Interviewer: How does a nanobody grip a site where greasy side chains on helices sit beside an exposed loop? The target is an HTH gntR-type domain-containing protein from Desulfobacterales.

Target sequence: MELSLPKTLSDQISEYIVDKIVRMELEPGERILEQRIADELGVSRAPVREALRNVARTGLVEMVPRCGAHVRRITQKSIEGLCDVFILLFGHVVRR

Starting nanobody: QVQLVESGGGPVEAGGSLRLSCAASGRTIRPVWMAWFRQAPGKEREFLSVLNQNLRYTSIADSVKGRFTMSRDPAKITVYLQMNGLKPEDTAVYYCAATAKLDPDEIPEPSSWDDWGQGTQVTVSS

Folding the sequences together gives this model.
């Protein structure tokens, strides 16, 4: 029997990362180290990288080529953007 | 170097239920991946279920889907296998396994798991 896990695993890693950002365990401006996440979760870097791309589409994380991902800093405009992203994330999760 | 101890096995009538437990202990390392396997007499070890301690990821083998459910105690390093609708063909030694790192395609391979318990016997009578 074979398990097909990439989509589901990457989605759950995304939730893990979002949770850490919301709890301020990853602080605004902080660099998110792919290998540290991978080691912590006991997975390879590939699903972590995919998860970070997904989180970046929500506006919570900025992907910088060769420099990795960073938690976006909170500003007046960032707060408004977070509300919009939360609605999208909540809407996506709820519809499932 | 994680010590795993299974419990909750025993005889049960067909159609019955059992809940297996696996307690993990060790000096330094909390296992990240934990799984249940079983081995019937004369057969190879069969993957049943896996979960990740740091994610809400779980998976279960098609052969037992709908009857078996894996869970964990968030307060302890303990995982459970709830087995319902047991059949005589479920008779086997049930093993708990653990490892720190795993790729998804390695999950069903017994050789990919670092630590194993000594097993608990489940015997399902007709």
């Amino acid at each position: 029997m074979e398990l097909s896990l990439p989509k589901t695993l990457s989605d759950q890693i995304s939730e893990y990362i979002v949770d850490k950002i919301v709890r301020m365990e990853l602080e605004p401006g902080e660099r998110i180290l792919e290998q540290r996440i991978a080691d912590e979760l006991g997975v390879s870097r590939a699903p972590v990288r995919e998860a970070l791309r997904n989180v970046a589409r929500t506006g919570l994380v900025e992907m910088v080529p060769r420099c990795g991902a960073h938690v976006r800093r909170i500003t007046q405009k960032s707060i408004e953007g977070l509300c919009d992203v939360f609605i999208l994330l909540f809407g996506h999760v709820v519809r499932r | 170097q994680v010590q795993l101890v299974e419990s909750g096995g025993g005889p049960v009538e067909a159609g019955g239920s059992l809940r297996l437990s696996c307690a993990a202990s060790g000096r330094t390392i909390r296992p990240v991946w934990m799984a249940w396997f079983r081995q019937a007499p004369g057969k190879e070890r069969e993957f049943l279920s896996v979960l990740n301690q740091n994610l809400r990821y779980t998976s279960i083998a098609d052969s037992v889907k709908g009857r078996f459910t894996m869970s964990r105690d968030p307060a302890k390093i303990t995982v459970y296998l709830q087995m319902n609708g047991l059949k005589p063909e479920d008779t086997a030694v049930y093993y708990c396994a653990a490892t720190a790192k795993l790729d998804p395609d390695e999950i069903p391979e017994p050789s990919s798991w670092d630590d194993w318990g000594q097993g608990t016997q489940v015997t399902v009578s007709s």

Designer: It has to cover the nonpolar surface while replacing the water that hydrogen-bonds to the backbone. At the start, the binder's Leu55 in CDR2 rests against the target's Ile13, Tyr16 and Leu41, while the binder's Trp33, Asn52, Asn54 and Leu102 bond to the target backbone from Glu40 to Gly42. Numbering is sequential along each chain, without an antibody scheme. All structures and binding effects here are computed, not measured, and may be mistaken.

Interviewer: Taking the best design so far as the template each time, what does W33Y/S59K do?

Designer: It is predicted to diminish binding sharply. In the template, Trp33 in CDR1 covers the target's Gly42 and bonds to its backbone, while Ser59 in CDR2 grazes the target's Leu3. The mutant has no reliable placement, so its contacts cannot tell us which substitution is responsible.

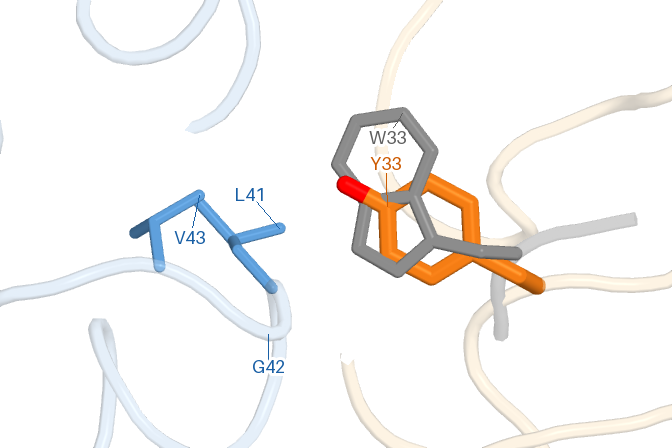
W33Y beside the target's Leu41, Gly42 and Val43, with the old side chain gray, the new one orange and target residues blue. Each close-up shows one of several predicted models, with close polar atoms joined by dashes; the text counts only contacts that most of the models share.

Interviewer: And N52V/K101N/L102T?

Designer: Binding is predicted to diminish greatly, again without a dependable pose. Valine cannot offer the side-chain hydrogen bond that Asn52 in CDR2 makes to the target's Leu41 backbone. The other substitutions alter CDR3 where Lys101 touches the target's Gly42 and Leu102 pairs with it backbone to backbone. Any of them could matter.

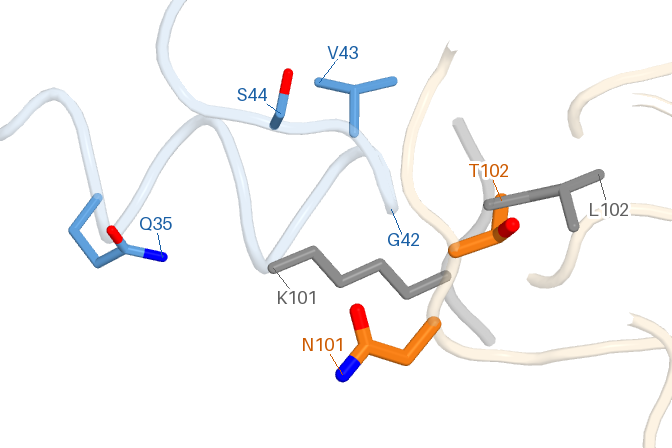
K101N/L102T overlaid on the template's pose, near the target's Gly42, Val43 and Ser44.

Interviewer: What about W33L/I107W?

Designer: This pair is predicted to diminish binding severely. Leucine lacks the indole NH that lets Trp33 donate a hydrogen bond, and tryptophan adds bulk where Ile107 in CDR3 meets the target's Leu3. With no trustworthy pose, both explanations remain guesses.

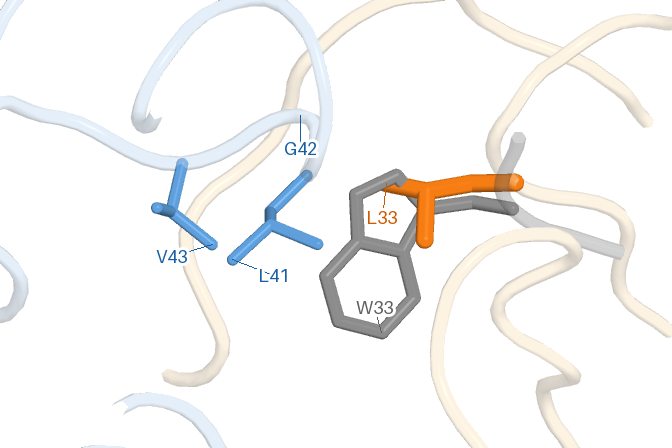
W33L near the target's Leu41, Gly42 and Val43.

Interviewer: How does N54Y/Y57L/P104M fare?

Designer: It is predicted to diminish binding heavily. It replaces Asn54, which bonds to the target's Glu40 backbone, Tyr57, which lies against the target's Leu5 and Gln12, and Pro104, which meets the target's Leu5 and Leu9. The new arrangement is too uncertain to separate these effects.

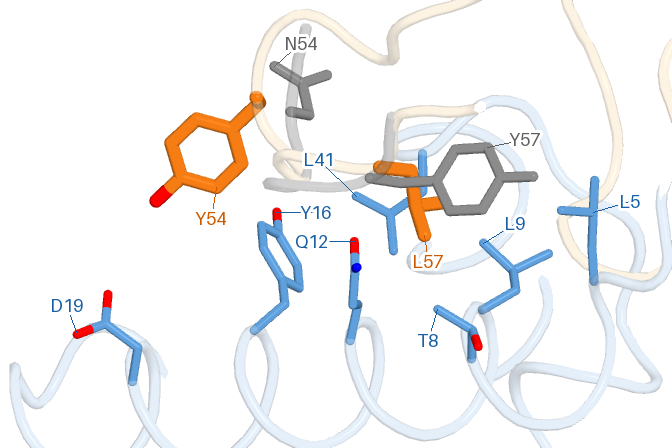
N54Y/Y57L superimposed on the template's pose, with the target's Leu5, Gln12, Tyr16 and Leu41.

Interviewer: What happens with W33F/L55F?

Designer: The substitutions are predicted to diminish binding. Phe55 keeps leucine's partners and also reaches the target's Leu9 and Gln12. Phe33 lies against the target's Gly42 and Val43, but its ring cannot donate the hydrogen bond. I infer that broader contact does not necessarily make up for a lost bond, though Phe55 may also fit less well.

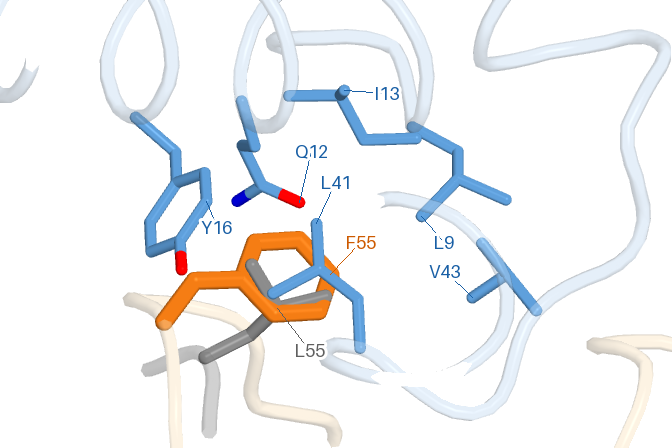
L55F among the target's Leu9, Gln12, Ile13, Tyr16 and Leu41.

Interviewer: And R56P/Y57K/I107L?

Designer: Predicted binding is essentially unchanged, so the template stays. Pro56, like arginine, only skims the target. Lys57 gives up tyrosine's contact with the target's Leu5 but stays against Gln12 and adds a hydrogen bond to it involving backbone. Leu107 leaves the target's Leu3, while the binder's Asn54 and Leu55 gain contact with Leu41 and Gln12, respectively. Gains and losses may cancel.

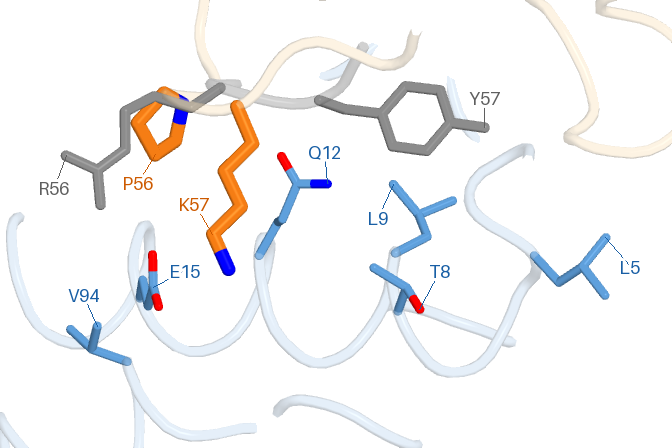
R56P/Y57K near the target's Leu5, Gln12 and Glu15.

Interviewer: What does R56G/A100G/P104E do?

Designer: It is predicted to boost binding, and becomes the template. Both glycines barely reach the target, like the residues they replace. Glu104 keeps proline's contact with the target's Leu9 but loses Leu5. The binder's Asp103 gains a hydrogen bond to the target's Ser44, while Trp33 retains its Gly42 bond with less close contact. Removing proline and adding glycine might let CDR3 settle differently, but no substitution can be credited alone.

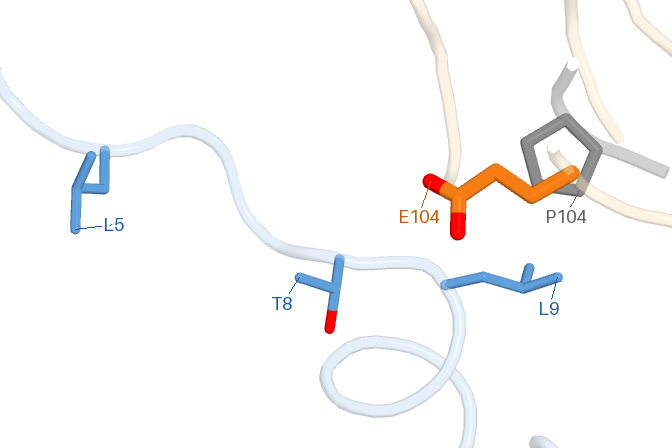
P104E beside the target's Leu5, Thr8 and Leu9.

Interviewer: From there, W33T/G56S?

Designer: Binding is predicted to diminish steeply. Thr33 still bonds to the target's Gly42 backbone, and Ser56 remains peripheral. The binder's Lys101 loses Gly42, while Leu102 gains contact with the target's Leu9 and Val43 and a backbone bond to Ser44. These contacts do not explain so large a drop. Perhaps tryptophan's bulk also supports the binder's loops.

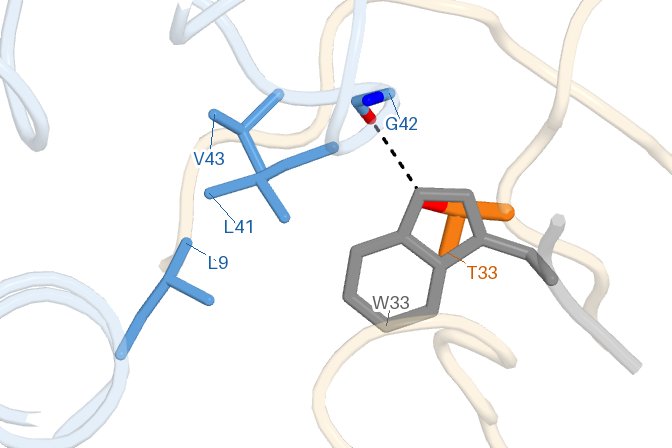
W33T with the target's Leu9, Leu41, Gly42 and Val43.

Interviewer: And W33S/N54H?

Designer: That mutant is predicted to diminish binding. Ser33 only brushes the target's Gly42, and His54 trades the bond to the target's Glu40 for contact with Leu41. CDR3 leans toward the target's Ser44, where Leu102 gains a backbone bond, and Lys101 leaves Gly42. The new contacts apparently fail to offset what is lost.

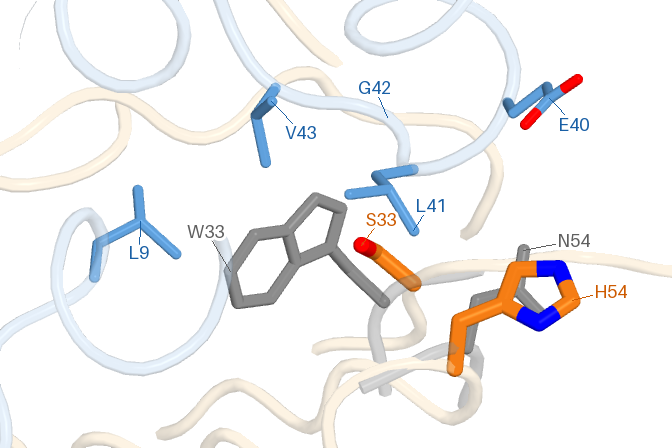
W33S/N54H near the target's Glu40, Leu41, Gly42 and Val43.

Interviewer: What about N52H/K101Y?

Designer: These are predicted to boost binding, and both carry forward. His52 preserves the bond to the target's Leu41 backbone and also presses against that residue. Where Lys101 meets only Gly42, tyrosine spreads across the target's Gly42, Val43 and Ser44, and the binder's Trp33 now touches Val43. Flat rings plausibly suit this stretch, since glycine leaves the backbone open. The gain comes despite the binder's Asn54 and Asp103 losing their hydrogen bonds.

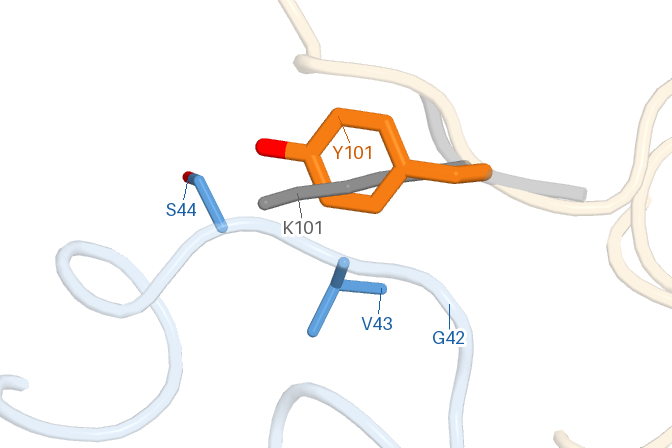
K101Y alongside the target's Gly42, Val43 and Ser44.

Interviewer: How does G100T/D103E/E104S compare?

Designer: It is predicted to diminish binding. Thr100 and Glu103 touch the target as lightly as their predecessors. The clearest difference is that Ser104 hardly reaches the target's Leu9, which glutamate's longer chain lies against. That may contribute, as may a change in CDR3 shape.

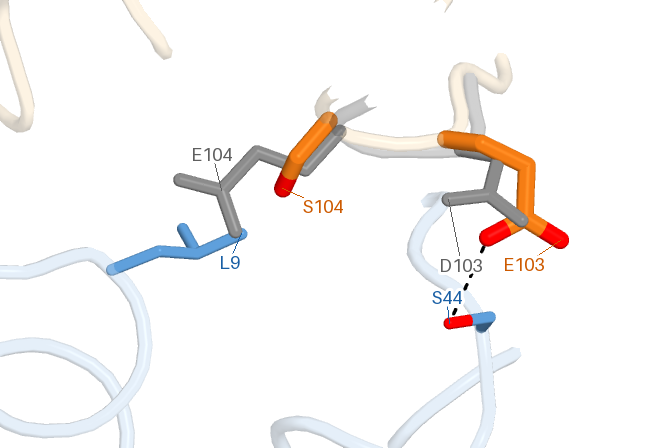
D103E/E104S with the target's Leu9 and Ser44.

Interviewer: And G100P/Y101F?

Designer: Predicted binding holds about level, and the template is kept. Pro100 stays marginal, while Phe101 covers the same Gly42 to Ser44 stretch of the target as tyrosine. This suggests the ring matters more than its hydroxyl.

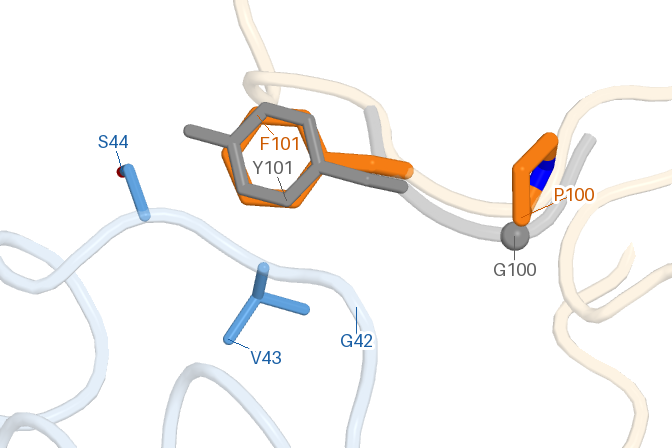
G100P/Y101F near the target's Gly42, Val43 and Ser44.

Interviewer: What happens with V32W/L55Y?

Designer: The pair is predicted to diminish binding drastically. In the template, Val32 in CDR1 just grazes the target's Leu41, and Leu55 nestles among the target's Gln12, Ile13, Tyr16 and Leu41. Larger rings could crowd either spot, and tyrosine might bury a hydroxyl, but there is no credible pose to check.

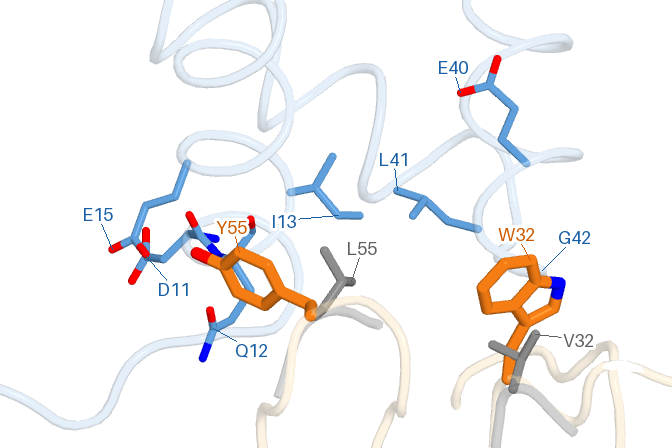
V32W/L55Y placed on the template's pose, near the target's Gln12, Ile13, Leu41 and Gly42.

Interviewer: And I29T/N54I?

Designer: This one is predicted to boost binding, and takes over as the template. Position 29 in CDR1 has no stable target contact before or after. Asn54, by now only brushing the target's Glu40, becomes an isoleucine resting on the target's Tyr16 and Leu41. Extending the hydrophobic patch beside the binder's Leu55 is the likelier explanation, although an indirect effect of Thr29 remains possible.

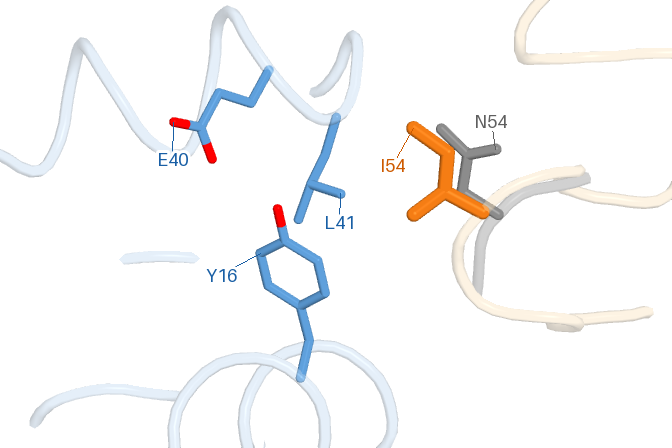
N54I beside the target's Tyr16, Glu40 and Leu41.

Interviewer: What does G100S/Y101P do?

Designer: Binding is predicted to diminish. Neither new residue keeps a stable contact with the target. Proline forfeits the tyrosine ring's coverage of the target loop and restricts the CDR3 backbone, either of which could account for the decline.

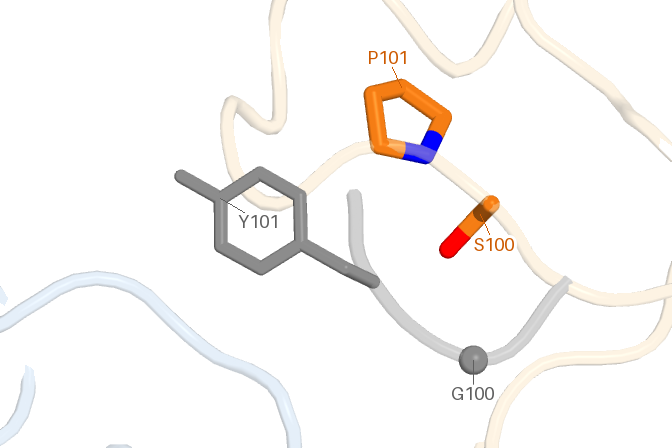
G100S/Y101P with the template laid onto the mutant's pose, and no target residue near enough to draw.

Interviewer: And L55N/Y101V/L102P?

Designer: It is predicted to diminish binding greatly, with no convincing placement. Asparagine puts a polar amide where Leu55 fills a largely greasy patch, valine removes the ring at 101, and proline at 102 lacks the NH that backbone pairing with the target's Gly42 may need. Their shares cannot be separated.

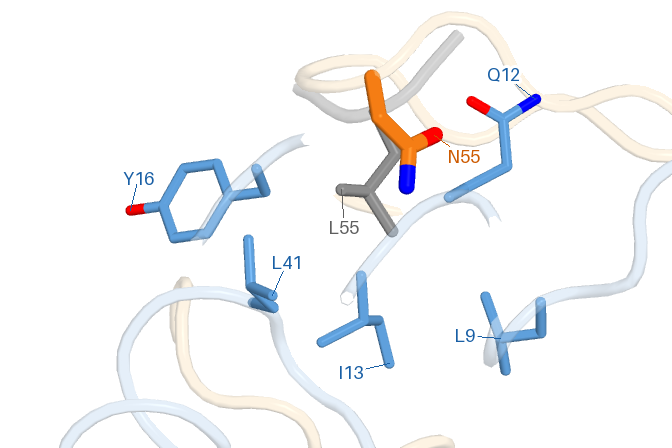
L55N overlaid on the template's pose, among the target's Gln12, Ile13, Tyr16 and Leu41.

Interviewer: Which design comes out best overall?

Designer: The one carrying I29T/N52H/N54I/R56G/A100G/K101Y/P104E. Together these are predicted to boost binding greatly over the start, though confidence in the modelled interface is only moderate.

Final sequence: QVQLVESGGGPVEAGGSLRLSCAASGRTTRPVWMAWFRQAPGKEREFLSVLHQILGYTSIADSVKGRFTMSRDPAKITVYLQMNGLKPEDTAVYYCAATGYLDEDEIPEPSSWDDWGQGTQVTVSS

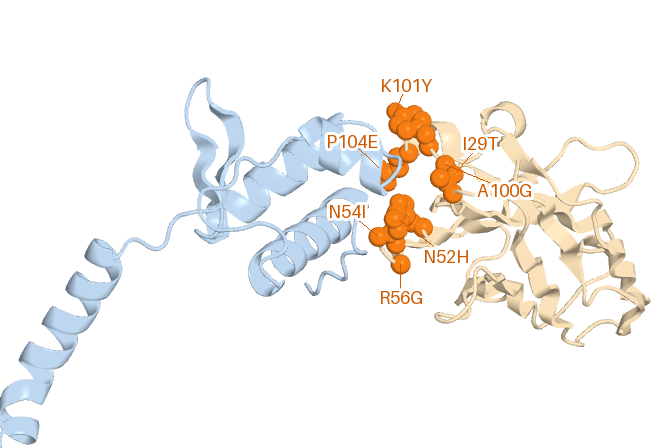
The whole final complex, with the target pale blue, the binder pale orange and side chains that differ from the start as orange spheres.

Interviewer: So what does this target want from a binder?

Designer: The predictions favor hydrogen bonds to its exposed backbone, flanked by nonpolar cover. The binder's Trp33 and Leu102 bond to the target's Gly42, His52 to Leu41, and Asp103 to Ser44 in the final model. An aromatic ring at 101, tyrosine or phenylalanine, suits the target loop. Aliphatic Ile54 and Leu55 suit the patch around the target's Tyr16 and Leu41, while the binder's Tyr57 and Glu104 reach the target's Leu9.

They disfavor replacing Trp33, putting aromatic or polar residues at 55, shortening Glu104 to serine, and placing proline at 101 or 102. Each of those changes comes paired with others, so they are patterns in the predictions and not isolated effects.